The starting design was a 115-residue nanobody (VHH), modelled against a DUF3237 domain-containing protein from Eubacteriales. It sat across the target's strands and neighboring loops, held by CDR1, CDR3 and part of the framework. All structures and binding effects described here were computed, and none was measured in a laboratory.

Target sequence: MNFEELFTLHIEINEQTLLENLHGDSVVMISFTGTATGKYFTGKVLPGGVDTQIIGKDKERHTLSARYILEGKDFNGDDCKIYIENNGYAVKNPNNVLFRTYPKIITNSKALSFLNHELLTGEVISTDKGIYIKFYRAV

Starting nanobody: QVQLVESGGGLVQAGGSLRLSCAASGFIFSRARMAWYRQAPGKEREWVAAILTKDGTAKYADSVKGRFTISRDNAKNTVYLQMNSLKPEDTAVYYCYVLGFGSYWGQGTQVTVSA

In silico complex, binder last:
Amino acid sequence: MNFEELFTLHIEINEQTLLENLHGDSVVMISFTGTATGKYFTGKVLPGGVDTQIIGKDKERHTLSARYILEGKDFNGDDCKIYIENNGYAVKNPNNVLFRTYPKIITNSKALSFLNHELLTGEVISTDKGIYIKFYRAV
Amino acid sequence: QVQLVESGGGLVQAGGSLRLSCAASGFIFSRARMAWYRQAPGKEREWVAAILTKDGTAKYADSVKGRFTISRDNAKNTVYLQMNSLKPEDTAVYYCYVLGFGSYWGQGTQVTVSA
Repeated sequence: MNFEELFTLHIEINEQTLLENLHGDSVVMISFTGTATGKYFTGKVLPGGVDTQIIGKDKERHTLSARYILEGKDFNGDDCKIYIENNGYAVKNPNNVLFRTYPKIITNSKALSFLNHELLTGEVISTDKGIYIKFYRAV
Repeated sequence: QVQLVESGGGLVQAGGSLRLSCAASGFIFSRARMAWYRQAPGKEREWVAAILTKDGTAKYADSVKGRFTISRDNAKNTVYLQMNSLKPEDTAVYYCYVLGFGSYWGQGTQVTVSA
């Protein structure tokens, strides 16, 4: 199975709100800003998105669930929005990958509507310059 | 890739002091929430202290308040844990952790406090 890269988010974390629980799971809710670049879409992250991460007591189980809307242009140059619900889990021996995700999207772009029926995957990558989220489809 | 490398552990007598270091890379260090955890043999890993690297704001577990001090040096991408008035119950492997960057742990550094 091969994967085609769709676009990449370039994320800057704004605030982290923590519910620390010494007796069980902890929660961090993360607000962020960002931009999107790539073959299929270019744009920005709209306000109001959140990445909610749930972290087990031993810090081994670590999941994320993020919900946000992008605004920008599809590959035909038409204005559009993309809602992303990105769910995933931390991976242990990553080649620079923090999380592997299985995103769900909803868009008002006719050109991008085929993505609603694709098998989508994502990778969250941390670098000294920031966080990148790459989105792919199976081909 | 996120990397955390702990150092500075050792054997020390009760009442003594040690300073632990955690060298970090693979994320924007100056905008991170970092912490020290420890794990004694046969026990669960427990939180010790946390720091916001941006402004140095720190929090401590009750068992170490007044004895341990967490700090950071943003120029060196390093977090420190100064441990004073050590007790035998502080004996553990000490781990560095960065919140929100997955399940990355360093290898830890052993602290052993003899009576």

Residues are numbered sequentially along each chain, without an antibody numbering scheme. In CDR3, Leu99 rested on target Val28, Phe101 lay against target Leu98, Ser126 and Ile131, and Tyr104 met target Pro94 and Leu98. The binder's Tyr37, Tyr97 and Trp105 gathered around target Lys59, while its Ser103 hydrogen-bonded to the backbone of target Lys59 and Glu60.

In CDR1, the Gly26 backbone hydrogen-bonded to target Ser126 and Asp128, Ile28 leaned on target Lys129 and Gly130, and Arg31 formed a salt bridge with target Glu12. The binder's Gln1 lay against target Asn96.

Round 1 combined I28N, Y97W and S103T, and gave a poorer predicted binder than the starting design, which remained the template for further changes. The variant could not be placed reliably, so its new contacts were unknown. Asparagine made a hydrophobic contact residue polar, tryptophan enlarged the ring beside target Lys59, and threonine added a methyl group next to a hydroxyl that had bonded to the target backbone. Any of these could have been responsible.

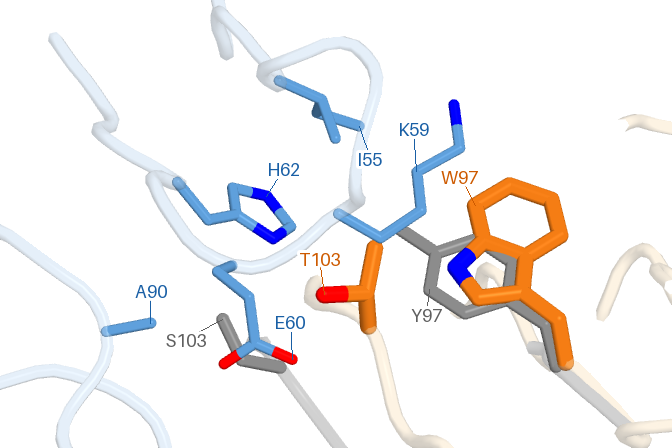
Binder changes S103T and Y97W, laid onto the template's pose, with old side chains in gray, new ones in orange and target Ile55, Lys59, Glu60, His62 and Ala90 in blue. Each close-up shows one of several predicted models, with close polar atoms joined by dashes; some don't hold up in repeat predictions, and the text doesn't count them.

Round 2 tested Y97Q alone, which was disfavored by the calculation. Binder Tyr97 had lain against target Lys59, and with glutamine there was no dependable pose. An aromatic ring offers a broad face to a lysine's hydrocarbon stem and can also attract its charge, so the flexible amide was probably an inadequate replacement.

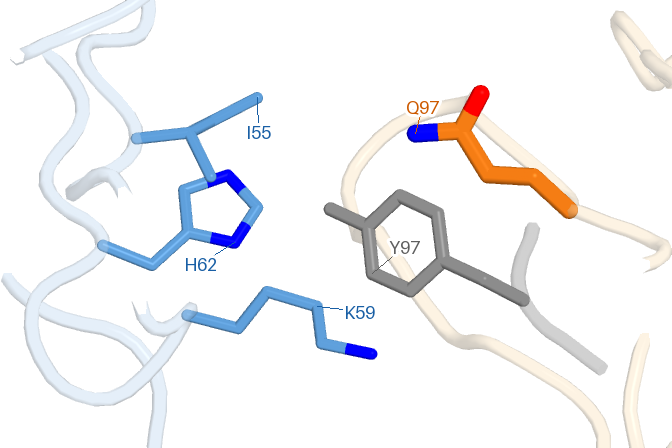
Binder change Y97Q, shown with target Ile55, Lys59 and His62.

In round 3, G100T made predicted binding weaker. Binder Gly100 had only grazed target Gln53, His62 and Phe99, and the threonine variant had no well-defined position on the target. This part of CDR3 may have lacked room for a branched side chain, or needed a backbone shape that glycine adopts more easily.

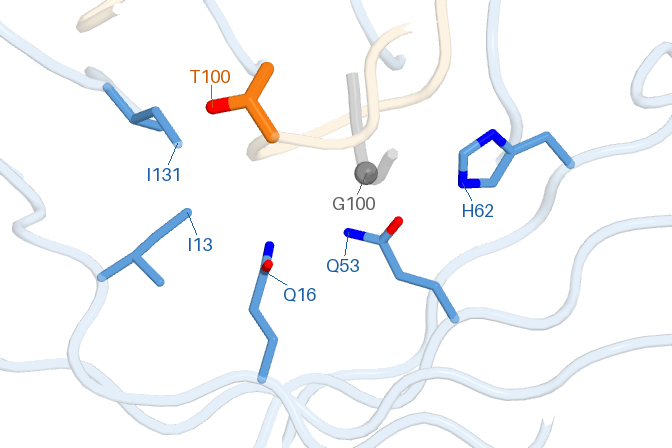
Binder change G100T, laid onto the template's pose, with target Ile13, Gln16, Gln53, His62 and Ile131.

Round 4 brought together R31N, R33V and G102F, and predicted affinity was lower. The binder gave up the arginine that had paired with target Glu12 and another that had brushed target Gln16 and Leu18. It also gained a large ring in place of Gly102, which had sat lightly against target His62, Ala90 and Phe99. Lost charge and crowding were both plausible causes, but no reliable pose emerged to distinguish them.

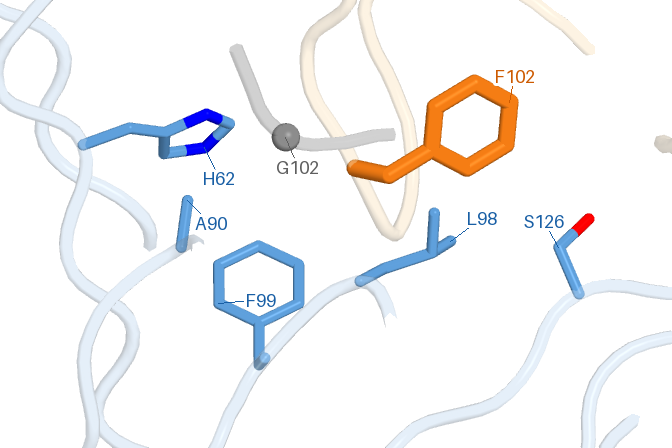
Binder change G102F, shown with target His62, Ala90, Leu98, Phe99 and Ser126.

Round 5, with Y97L, L99Q and Y104K, produced a far poorer predicted binder. The changes took away the ring beside target Lys59, put a polar amide where leucine had met target Val28, and put a charge where tyrosine had covered target Pro94 and Leu98. The variant's placement was uncertain. Losing so much aromatic and nonpolar surface from CDR3 probably mattered, although no single change could be blamed.

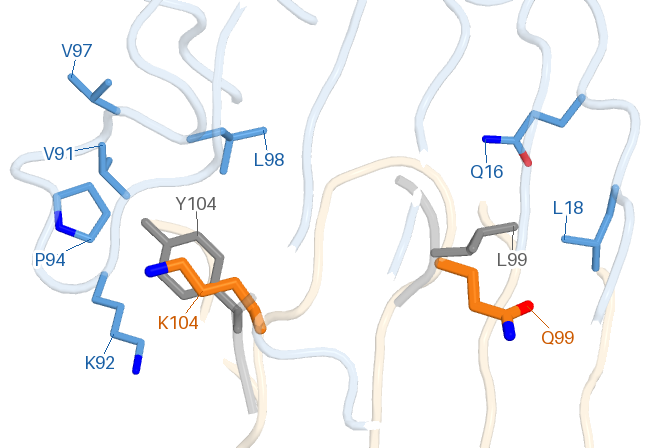
Binder changes L99Q and Y104K, laid onto the template's pose, with target residues including Gln16, Leu18, Pro94 and Leu98.

Round 6 combined S30G, A32L and G102A, and gave a better predicted binder, which became the template. Binder Ser30 and Ala32 had made no consistent contact. Now Gly30 grazed target Gln16, and Leu32 rested on target Gln16 and Val28. Binder Ala102 settled against target Leu98 and Phe99, where glycine had offered little. The added nonpolar contact was a likely source of the gain, though the changes were not tested separately.

The pose shifted as well. Binder Phe29 reached target Ile131, binder Arg33 reached target Glu20, and binder Gln1 moved from target Asn96 to Asn95, while binder Gly26 lost its backbone hydrogen bonds. In this template, binder Leu99 lay on target Ile55 and binder Ser103 hydrogen-bonded to target His62. Binder Phe101 sat among target Ile13, Ile30, Phe99, Val124 and Ile131, with its backbone hydrogen-bonded to target Gln53.

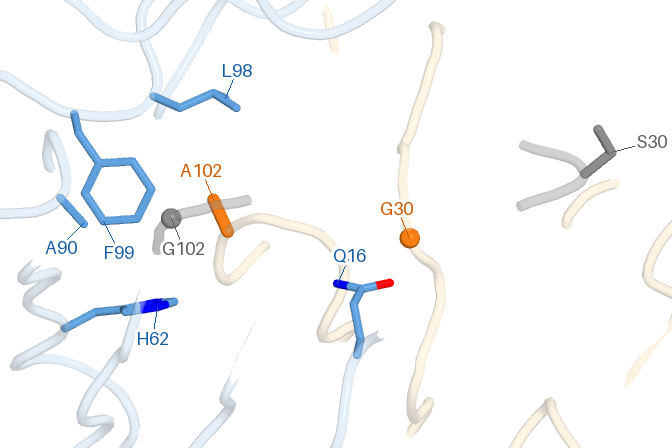
Binder changes G102A and S30G, shown with target Gln16, His62, Ala90, Leu98 and Phe99.

Round 7 introduced F29Y, L99T and Y104F, a set predicted to be tolerated without clear gain, so the template was kept. Binder Tyr29 retained the contact with target Ile131, reached target Ile13 and Gly130, and hydrogen-bonded to the backbone of that Ile13. Binder Leu32 also picked up target Leu18. Against this, binder Thr99 and Phe104 only skimmed target Ile55 and Leu98, respectively, and the binder lost its Gln1 contact with target Asn95 and its Ser103 bond to target His62. Gains in CDR1 may have offset losses elsewhere.

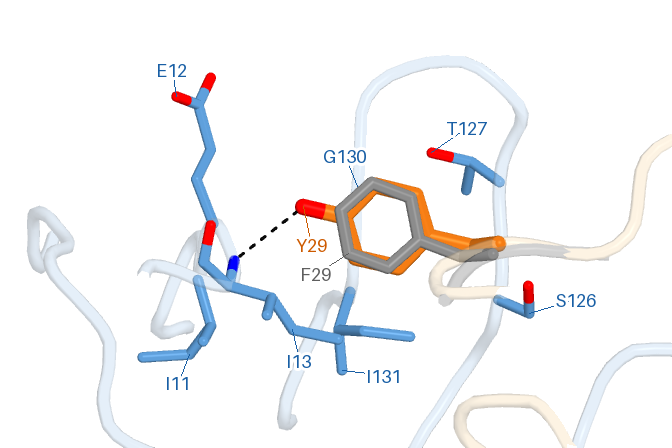
Binder change F29Y, shown with target residues including Ile13, Gly130 and Ile131.

In round 8, A58K was predicted to be damaging. This CDR2 position had no lasting contact with the target as either alanine or lysine, so the contacts did not explain the result.

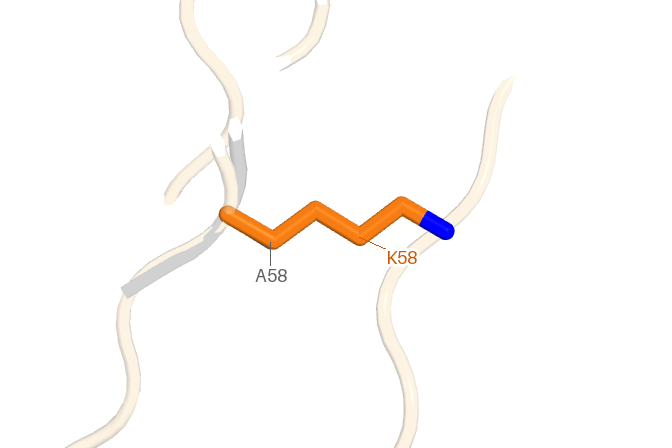
Binder change A58K, with no target residue close enough to be drawn.

Round 9 tried F29V, A58T and F101Y, and predicted binding was much weaker. No trustworthy pose was obtained. Valine shortened the side chain that had reached target Ile131, while binder position 58 had been outside the interface. Tyrosine added a hydroxyl to the ring enclosed by target Ile13, Val124 and their hydrophobic neighbors. Burying a hydroxyl without a partner is costly, which made F101Y a reasonable but unproven suspect.

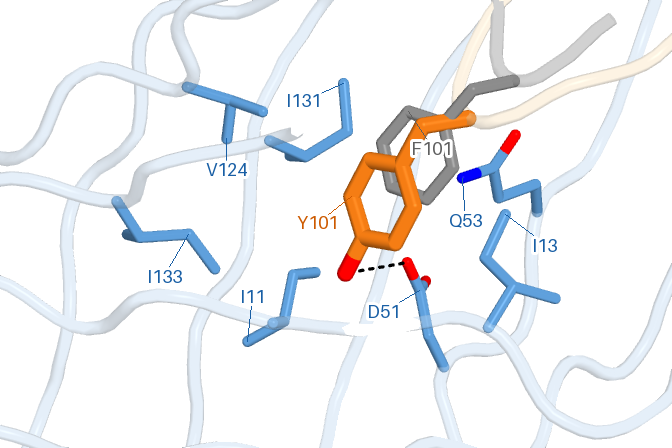
Binder change F101Y, shown with target residues including Ile13, Asp51, Gln53, Val124 and Ile131.

Round 10 made the single change Y97M, which the calculation strongly disfavored. The template's tyrosine still lay against target Lys59, whereas the methionine variant could not be positioned with any certainty. Taken with Y97Q, this suggested that a flexible chain, polar or nonpolar, could not stand in for the tyrosine ring. The tryptophan and leucine variants were consistent with a specific preference for tyrosine, although both had carried other changes.

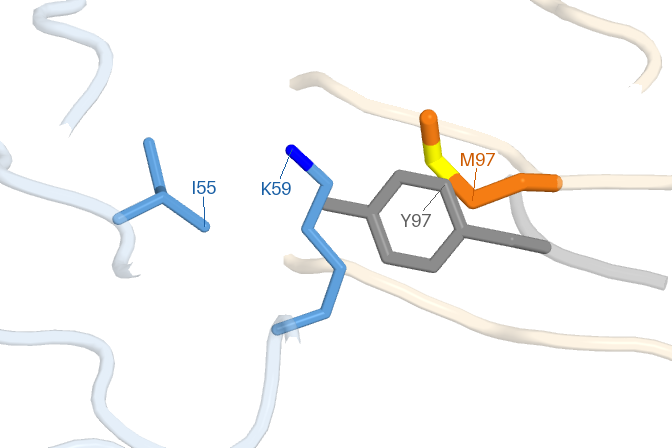
Binder change Y97M, shown with target Ile55 and Lys59.

With F101G in round 11, predicted affinity was far lower. Glycine removed the entire side chain from the pocket lined by target Ile13, Ile30, Phe99, Val124 and Ile131, and the modelled complex became ill-defined. Because the change stood alone, it showed that the prediction depended heavily on binder Phe101. An empty pocket and a more flexible CDR3 were the likely reasons.

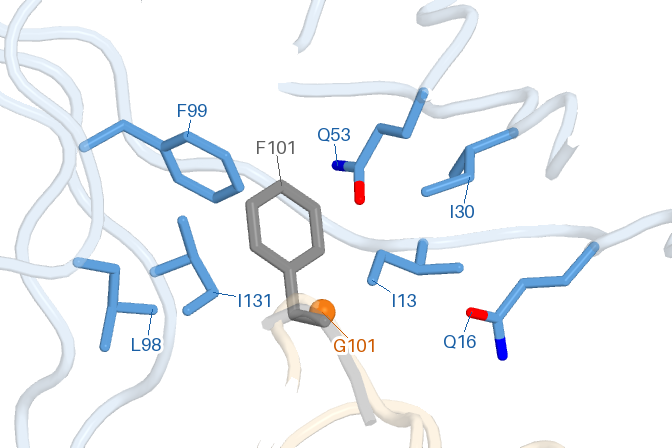
Binder change F101G, shown with target residues including Ile13, Ile30, Gln53, Phe99 and Ile131.

Round 12 combined L99T, F101L and S103L, and the result was a much poorer predicted binder, with no settled pose. Leucine at binder position 101 remained hydrophobic but was smaller than the ring and not flat, and at position 103 it lacked the hydroxyl that had bonded to target His62. Since L99T had been tolerated in different company in round 7, the two leucines seemed the likelier causes.

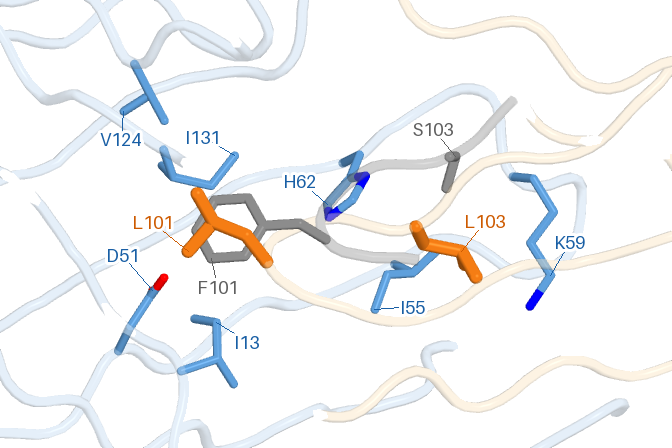
Binder changes F101L and S103L, shown with target residues including Ile13, Lys59, His62, Val124 and Ile131.

In round 13, F29V, Y97Q and F101M were together predicted to be severely damaging. They removed the rings that had met target Ile131, target Lys59 and the hydrophobic pocket, and no new contacts could be assigned. Y97Q had already been disfavored alone on the earlier template, so this round could not establish how well methionine itself suited the pocket.

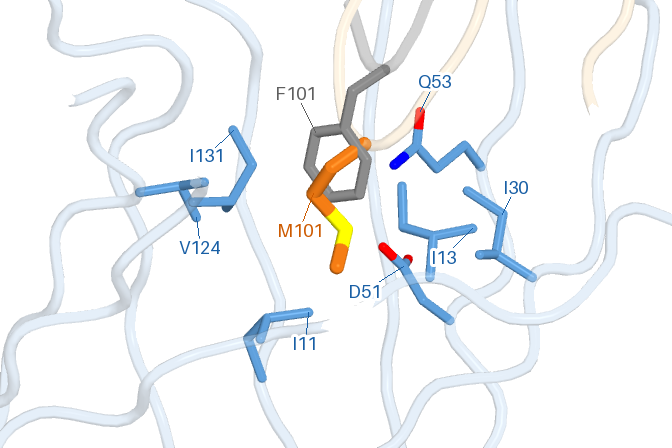
Binder change F101M, shown with target residues including Ile13, Ile30, Gln53, Val124 and Ile131.

Round 14 tested R31K, which was predicted to be advantageous and was carried into the template. Binder Arg31, paired with target Glu12 in the starting design, had no regular partner in the round 6 template. Lysine kept the positive charge and only brushed target Gln16, too faint a contact to explain the gain.

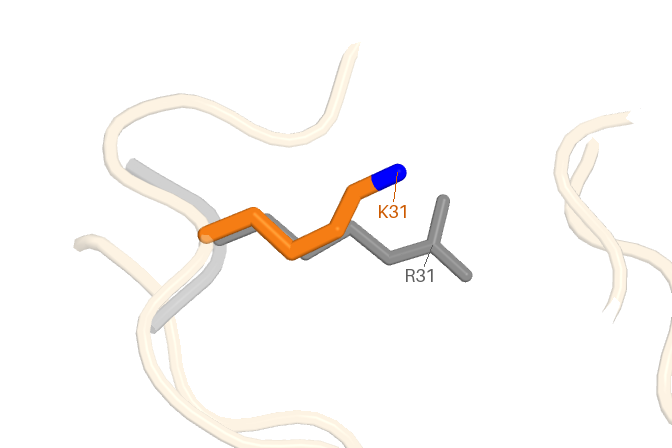
Binder change R31K, with no target residue close enough to be drawn.

Round 15 introduced R33L, M34E and T53V, and predicted binding was stronger, so all three were kept. Binder Leu33 still lay against target Glu20, although the arginine's salt bridge was gone. An exposed ion pair often contributes little because water competes for both charges, and nonpolar contact may have sufficed here. Binder positions 34 and 53 made no persistent contact before or after, and the contacts left the source of the gain unresolved.

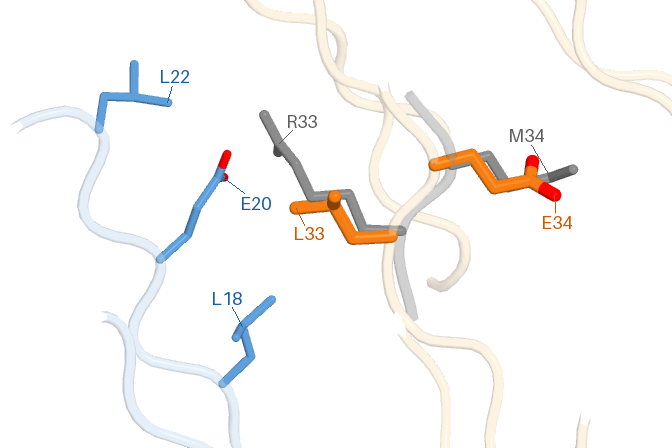
Binder changes R33L and M34E, shown with target Leu18, Glu20 and Leu22.

The round 15 design was the best overall and a far better predicted binder than the start, with a confidently modelled interface. It carried S30G, R31K, A32L, R33L, M34E, T53V and G102A.

Final nanobody: QVQLVESGGGLVQAGGSLRLSCAASGFIFGKLLEAWYRQAPGKEREWVAAILVKDGTAKYADSVKGRFTISRDNAKNTVYLQMNSLKPEDTAVYYCYVLGFASYWGQGTQVTVSA

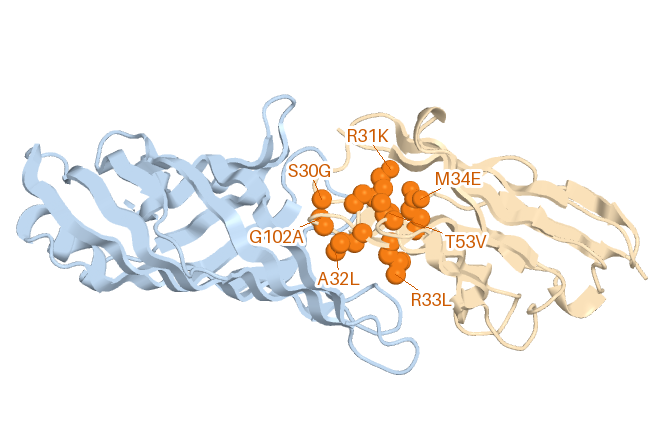
The whole final complex, with the target in pale blue, the binder in pale orange and the side chains that differ from the start as orange spheres.

Against this target, the predictions most clearly favored two aromatic anchors on the binder. Phe101 occupied the hydrophobic pocket of target Ile13, Ile30, Phe99, Val124 and Ile131, and Tyr97 joined framework Tyr37 and Trp105 around target Lys59. Nearby, the preferred CDR3 used small residues: glycine at 100, alanine at 102 against target Leu98 and Phe99, and serine at 103 hydrogen-bonded to target His62. Binder Leu99 and Tyr104 covered target Ile55 and Leu98, and accepted threonine and phenylalanine when F29Y came with them.

In CDR1, the favored combination had an aromatic ring at 29 beside target Ile131, Gly30 with its backbone bonded to target Gln16, lysine at 31, and leucines at 32 and 33 along target Gln16, Val28 and Glu20. The framework added a salt bridge from Arg45 to target Glu60 and a contact from Trp47 to target Leu22, neither of which was tested by a change.

The predictions argued against replacing either anchor, and against threonine at binder position 100 or lysine at 58. Less certainly, because they came only in combinations, they also disfavored bulky side chains at binder positions 102 and 103 and the loss of the ring at 29.